Mutations in a nanobody directed at an ArsR-type helix-turn-helix protein

The target was an HTH arsR-type domain-containing protein, represented by this sequence: MAKYFPATSEVFQALGDPTRCAIVSALGHGEQSVSALAAPFDMALPSFMKHLAVLERCGLIRTSKLGRTRTCELVPDGLTQAGQWLASQRAMWEKRSDRMANFVENLHVEEQTHGKRRRRS

The starting binder was a 122-residue nanobody (VHH): QVQLQESGGGLVQPGGSLRLSCAASGFTFSDKLMYWVRQAPGEGREWVSVIDADGDMTYYADSVKGRFTIARDNVKNTLYLLMDSLKSDDTAVYYCAAQRDPNNTDLDDDHWGQGTQVTVSS

Folding the sequences together gives this model.
Amino acid sequence: MAKYFPATSEVFQALGDPTRCAIVSALGHGEQSVSALAAPFDMALPSFMKHLAVLERCGLIRTSKLGRTRTCELVPDGLTQAGQWLASQRAMWEKRSDRMANFVENLHVEEQTHGKRRRRS
Amino acid sequence: QVQLQESGGGLVQPGGSLRLSCAASGFTFSDKLMYWVRQAPGEGREWVSVIDADGDMTYYADSVKGRFTIARDNVKNTLYLLMDSLKSDDTAVYYCAAQRDPNNTDLDDDHWGQGTQVTVSS
Repeated sequence: MAKYFPATSEVFQALGDPTRCAIVSALGHGEQSVSALAAPFDMALPSFMKHLAVLERCGLIRTSKLGRTRTCELVPDGLTQAGQWLASQRAMWEKRSDRMANFVENLHVEEQTHGKRRRRS
Repeated sequence: QVQLQESGGGLVQPGGSLRLSCAASGFTFSDKLMYWVRQAPGEGREWVSVIDADGDMTYYADSVKGRFTIARDNVKNTLYLLMDSLKSDDTAVYYCAAQRDPNNTDLDDDHWGQGTQVTVSS
């Protein structure tokens, strides 16, 4: 299989479900067997395994066999692009908040100078 | 056309054994997670056992653990459930199922057979 990093939208779609978010959170404490991971989720195992398949398909988890036990673990790089996208968005939103605060502070001078928009397009 | 056909059900005394079979066609059997579900009269459906696509990993509901064995033959496209130490509580229609769309967690959208009756009665 060729390696790839999942598209940001695929990761967010996978994590748009509370069960899958809880699965990822649970694996943050280390790898677990499928059986141990499923135990606190009150659902039929075939349904639980569909959630695992979605997470594995988008590259957030992988499973491997160790003896007679299949284990799940987080893929270390699986959240990288989604995390970078979120950080970029938060920085942009913070800059907008800062510009709004500066805009309010500059209202007293705006009418005479028109310089308020020397950087505006 | 996807087809799943169960067989091997019947009447058995408590403590007896049965082997259920499920012949599959119309899809790539070796790519699919397969499972058994049962439904007793007047009850909801209960998952019984799950086996992954290559047959390496098997899972059992607590109610059947230690008594039932799931297996698959990817050459013959057949799923099995070996049932030992049967109890009256095991009386149900047993359905073979194949995973279809992992994005749809409603099991009713998976592929299902017609079911085979298992009756455990003295």

The site centered on a target helix carrying hydrophobic L45, P46, M49 and V54 alongside polar S47, K50 and H51, flanked by R20, R57 and R70. Numbering is sequential along each chain and follows no antibody scheme. Every structure and binding effect described here was computed rather than measured. Each trial mutated the incumbent, the best binder design so far.

Trial 1. The D110->N variant was predicted to bind far more weakly than the incumbent and was discarded. In CDR3, D110 had formed a salt bridge with target K50; with the neutral amide, the nanobody could not be placed reliably. The side chains are similar in size, which implicated the charge.

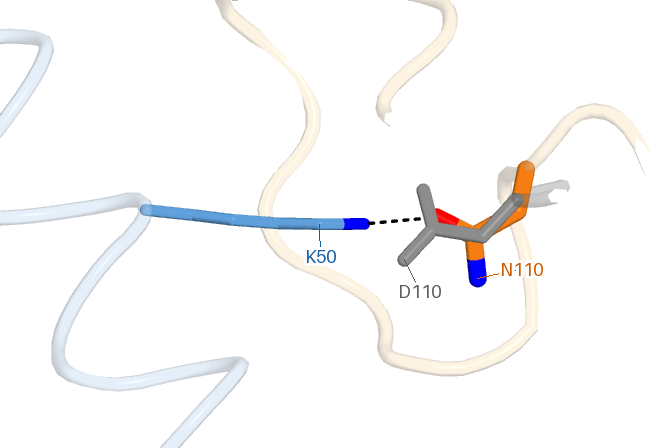
D110->N beside target K50, with the old side chain gray, the new one orange and the target residue blue. Dashes in these pictures mark polar contacts in a single prediction; a bond that most other predictions lack is treated as absent in the text.

Trial 2. When Y59->Q and D101->S were introduced, predicted binding declined, and both were dropped. In CDR2, Q59 kept the tyrosine's contacts with target L45 and M49 but lost V34. In CDR3, S101 gave up a faint contact with target K50. Salt bridges to target K65 and R70 also disappeared, and neither mutation could be blamed separately.

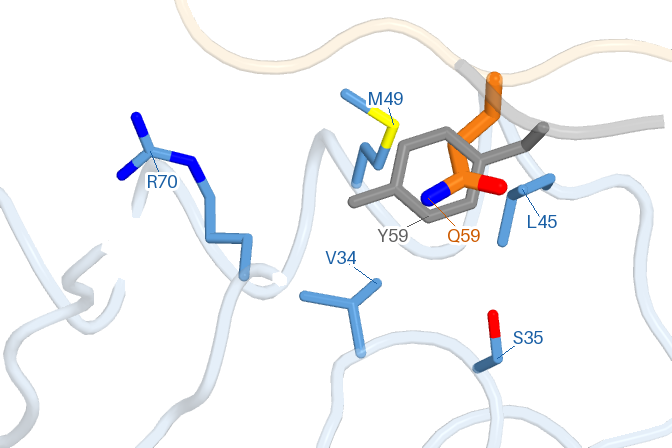
Y59->Q with target V34, L45 and M49.

Trial 3. Relative to the incumbent, T105->E gave a better predicted binder and was carried forward. This CDR3 glutamate retained the backbone hydrogen bond to target S47 and the packing against H51, added hydrogen bonds to T19 and H51, and lay against M43 and S47. Its reach apparently outweighed the nearby negative charge of target D17 and the loss of CDR2 salt bridges to target K65 and R70.

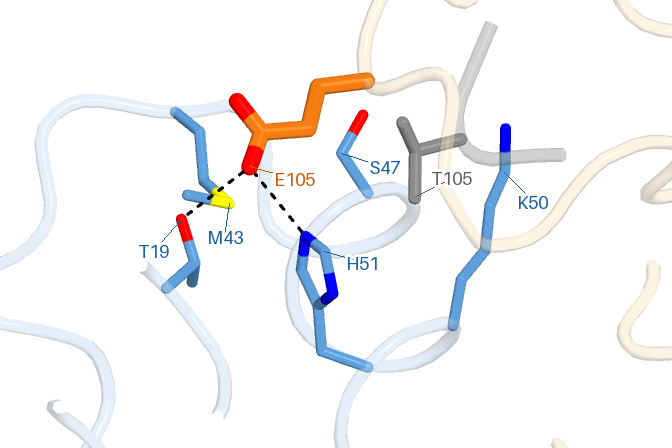
T105->E with target T19, M43, S47 and H51.

Trial 4. According to the prediction, L33->W with D52->F made the binder much worse at holding the target, so the incumbent stood. In CDR1, W33 added target P46 and K50 to the leucine's M49 contact. In CDR2, F52 rested on target M49 and R70, where aspartate had only grazed M49. Binder M57 and Y59 both lost target M49, suggesting that the new rings crowded them.

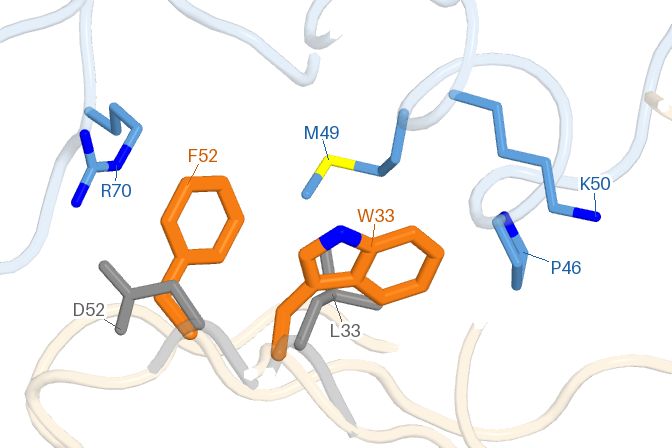
L33->W and D52->F with target P46, M49, K50 and R70, the old binder superimposed on the new pose.

Trial 5. The variant carrying D101->Q and N103->E was a weaker predicted binder and was rejected. Binder position 101 still only brushed target K50, while position 103 exchanged a hydrogen bond to target R20 for a salt bridge with R57 and contact with V54. Binder E105 lost target M43. The new salt bridge evidently did not compensate.

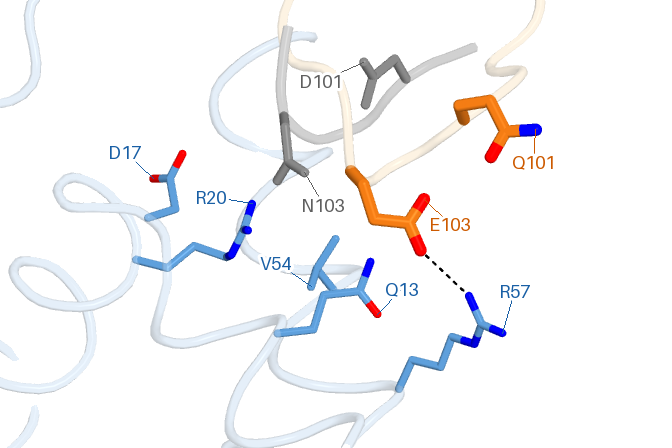
D101->Q and N103->E with target R20, V54 and R57.

Trial 6. With N103->Y, modelled binding held steady, and N103 was retained. The tyrosine lay against target Q13 and V54 instead of hydrogen bonding to R20. That packing may have offset the contacts lost by binder P102 and E105.

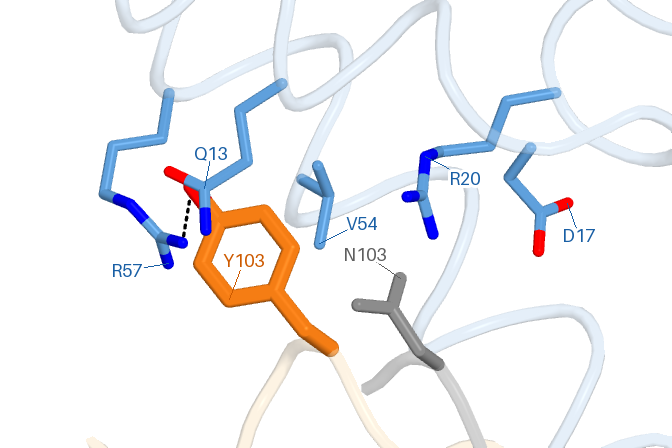
N103->Y with target Q13, R20 and V54.

Trial 7. D56->S gave a binder predicted to be equivalent to the incumbent, which stayed. Both residues at this CDR2 position only skimmed target R70, so there was probably little to lose.

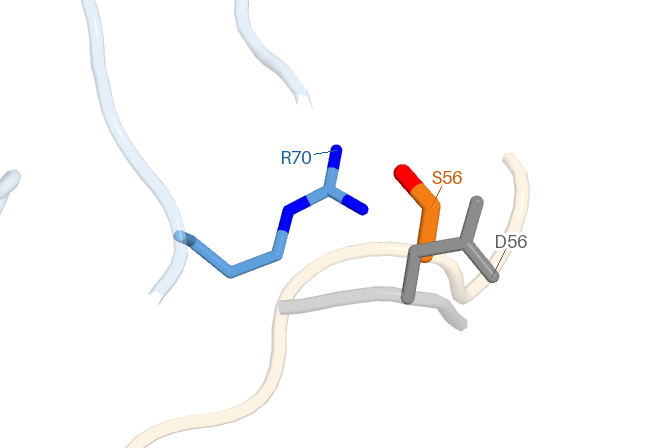
D56->S beside target R70.

Trial 8. D52->N with D108->E was predicted to make the binder better at holding the target, and both were adopted. Binder position 52 remained marginally in touch with target M49, and position 108 in CDR3 had no stable target contact before or after. Binder D56 gained packing and a salt bridge with target R70, a possible indirect benefit that could not be assigned to either mutation.

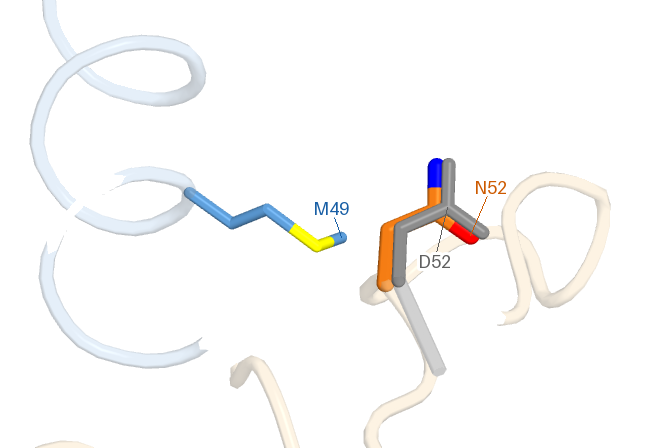
D52->N beside target M49.

Trial 9. The variant combining D31->E and E105->T was computed to bind much more weakly and was discarded. In CDR1, position 31 lost a slight contact with target R57. T105 hydrogen bonded to target H51 and touched K50, but no longer engaged T19, M43 or S47. Given trial 3, the reversion probably contributed.

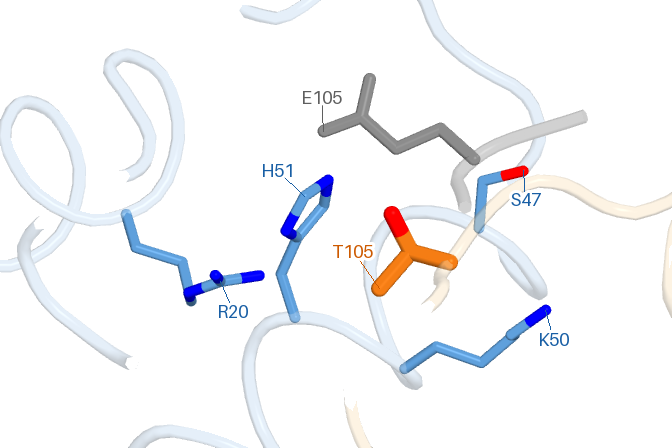
E105->T with target S47, K50 and H51, the old binder superimposed on the new pose.

Trial 10. When N52->W was introduced, predicted binding declined, and the asparagine stayed. Where N52 had hardly reached target M49, tryptophan covered M49, L52, A53 and E56 and hydrogen bonded to E56. However, binder M57 lost target M49, binder E105 lost packing on target S47, and binder K32 approached the similarly charged target R57. These costs may have exceeded the gain.

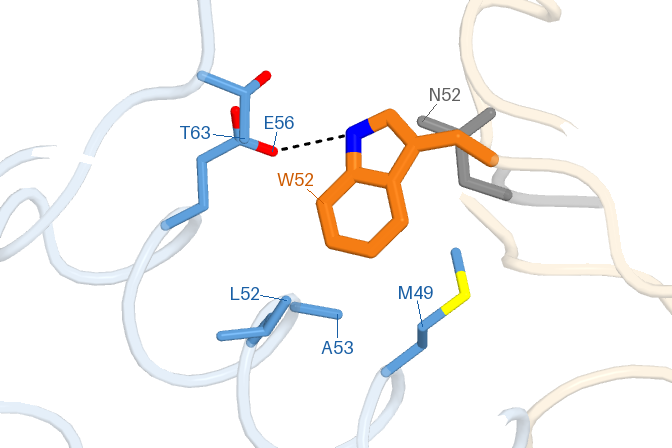
N52->W with target M49, L52, A53 and E56.

Trial 11. Relative to the incumbent, N104->D with L107->V gave a far poorer predicted binder and was rejected. In CDR3, N104 had made a backbone hydrogen bond to target K50, and L107 had rested on target P46 and S47. No dependable pose emerged, leaving the effects of added charge and shortened side chain unresolved.

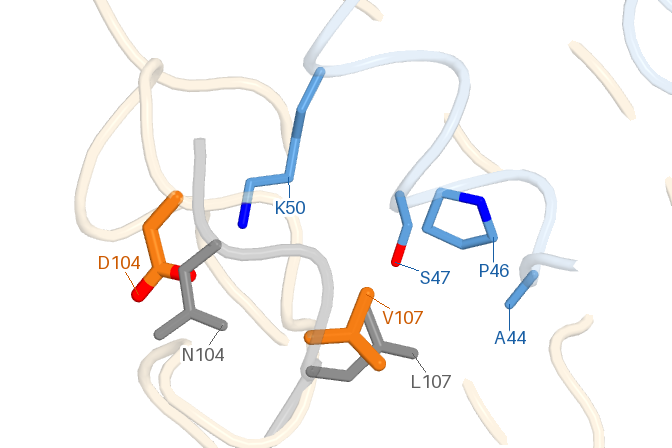
N104->D and L107->V with target A44, P46, S47 and K50.

Trial 12. D56->Q with E105->W was predicted to hold the target much less well, and neither was kept. Q56 preserved a backbone hydrogen bond to target R70 but lost the salt bridge and packing. W105 lay against target R20, K50, H51 and V54 without the glutamate's hydrogen bonds to T19 and H51. Either polar loss could have mattered.

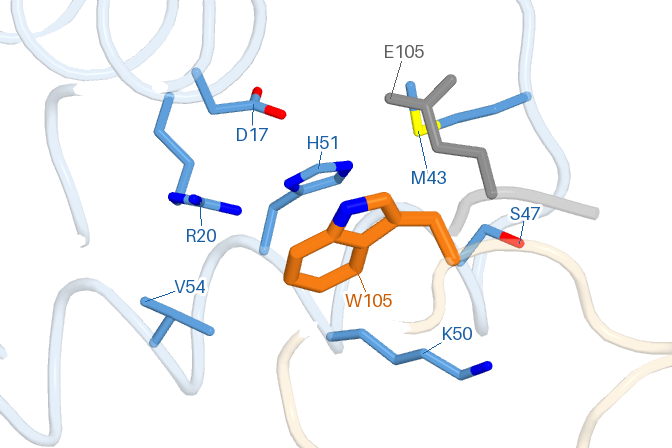
E105->W with target R20, K50, H51 and V54.

Trial 13. The Y59->V variant was a far weaker predicted binder and was dropped. Valine still met target L45 and M49 but missed V34, as glutamine had. Binder W47 also lost target A44, and binder D56 its salt bridge to target R70. The aromatic ring appeared to span this hydrophobic patch and steady its neighbors.

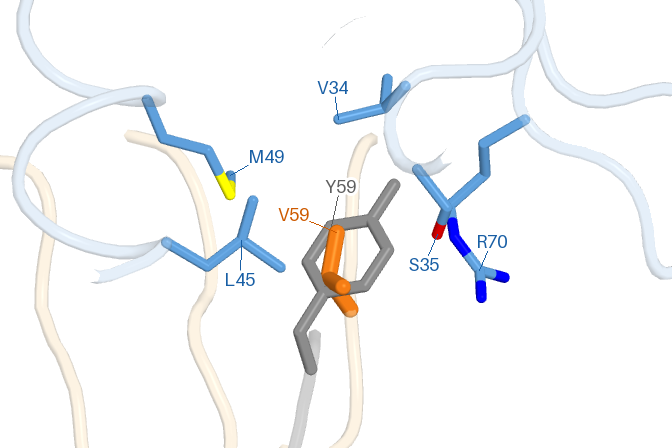
Y59->V with target V34, L45 and M49.

Trial 14. With P102->V, computed binding declined, so proline was retained. P102 had packed against target V54, whereas valine made no lasting contact. Binder Q99 and E105 also lost packing, suggesting that proline's rigidity helped shape CDR3.

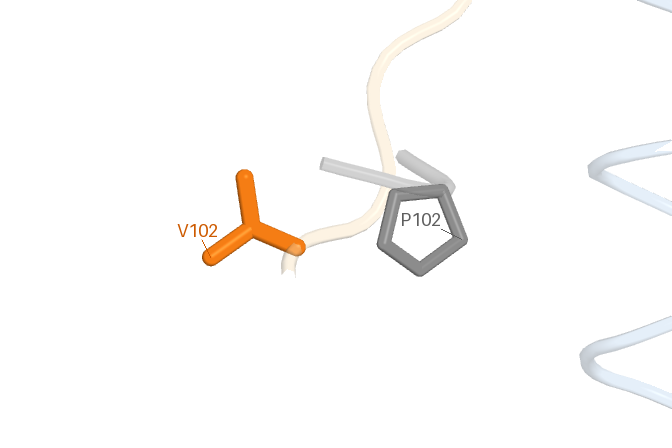
P102->V, the old binder superimposed on the new pose, with no target residue near enough to draw.

Trial 15. E105->S gave a poorer predicted binder than the incumbent and was rejected. Serine kept only the backbone hydrogen bond to target S47, presumably being too short to reach T19, M43 and H51.

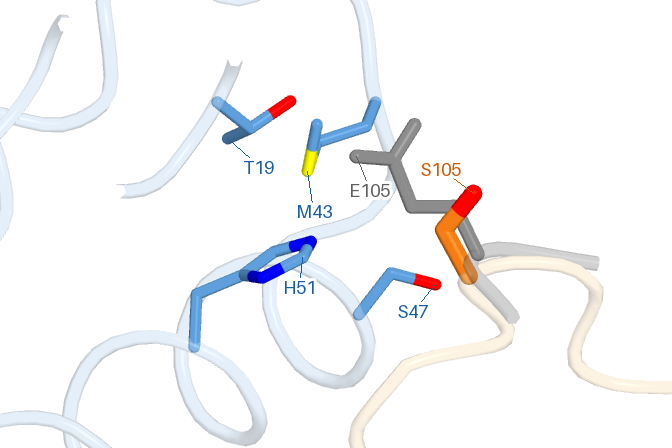
E105->S with target T19, M43, S47 and H51.

Trial 16. According to the prediction, Q99->P made the binder better at holding the target, and it was carried forward. Both residues packed against target K50, but that lysine now also contacted binder L33 and formed a backbone hydrogen bond with binder D101. Binder V50 gained target L45. Proline may have favored a better-fitting CDR3 conformation, outweighing losses that included binder D56's salt bridge to target R70.

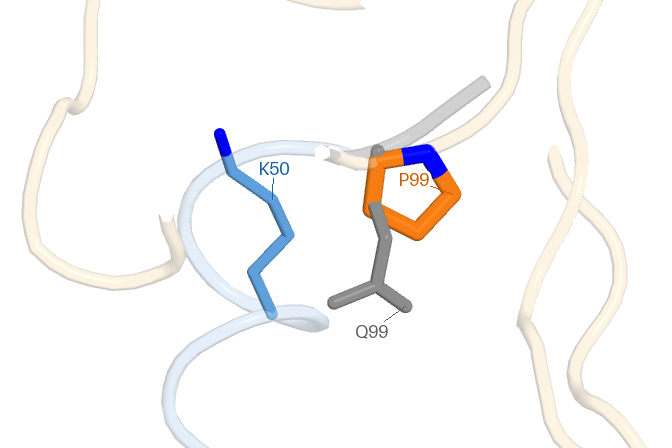
Q99->P beside target K50.

Trial 17. The P99->F variant was predicted to bind far more weakly and was discarded. Phenylalanine still touched target K50, but the contacts just gained by binder L33, V50 and D101 vanished. Loop shape therefore seemed more important here than side-chain area.

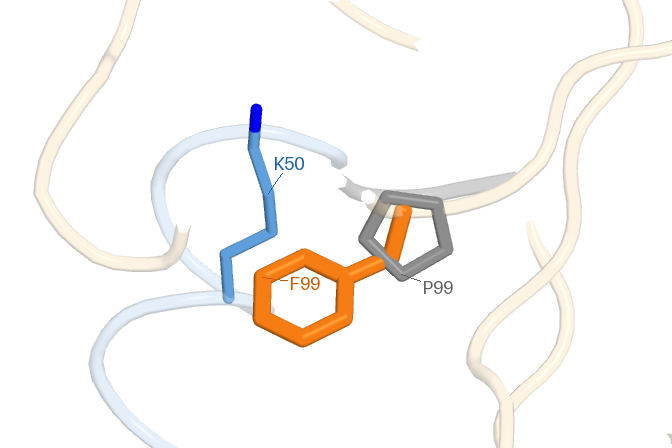
P99->F beside target K50.

Trial 18. When N52->W was introduced into the incumbent that now carried P99, predicted binding held steady, and N52 remained. Tryptophan again replaced a marginal contact with packing on target M49, L52, A53 and E56 and a hydrogen bond to E56. Binder D54 gained a salt bridge to target R70, while binder V50 and M57 lost target L45 and T63, respectively. The contrast with trial 10 suggested that the effect depended on the surrounding sequence.

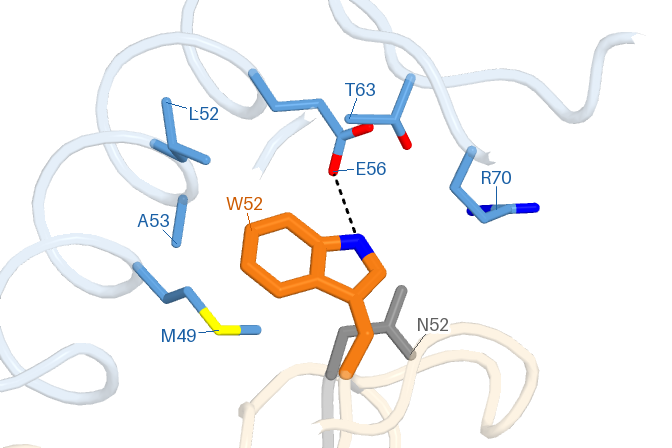
N52->W with target M49, L52, A53, E56 and R70.

The best design came from trial 16 and carried D52->N, Q99->P, T105->E and D108->E. It was predicted to bind far better than the start, with a confidently modelled interface. Its sequence was: QVQLQESGGGLVQPGGSLRLSCAASGFTFSDKLMYWVRQAPGEGREWVSVINADGDMTYYADSVKGRFTIARDNVKNTLYLLMDSLKSDDTAVYYCAAPRDPNNEDLEDDHWGQGTQVTVSS

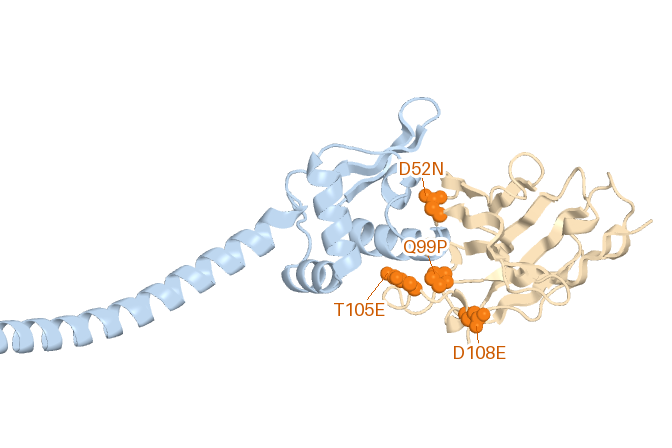
The final complex, with the target pale blue, the binder pale orange and the mutated side chains as orange spheres.

Overall, the predictions favored a CDR3 fitted around target K50 and H51. On the binder, this meant a negative charge at 110 to pair with the lysine, glutamate at 105 to reach target T19 and H51, and prolines at 99 and 102, probably to shape the loop. Tyrosine was preferred at binder position 59, across target V34, L45 and M49. Binder Y35, W47, V50 and M57 supplied further hydrophobic packing but were never varied, while positions 56 and 103 each tolerated a substitution.

The predictions disfavored neutralizing binder position 110, shortening 59 or 105, and replacing either proline. Large aromatics at 33 and 52 brought no predicted benefit in the variants tried, apparently because their new contacts came at the expense of existing ones.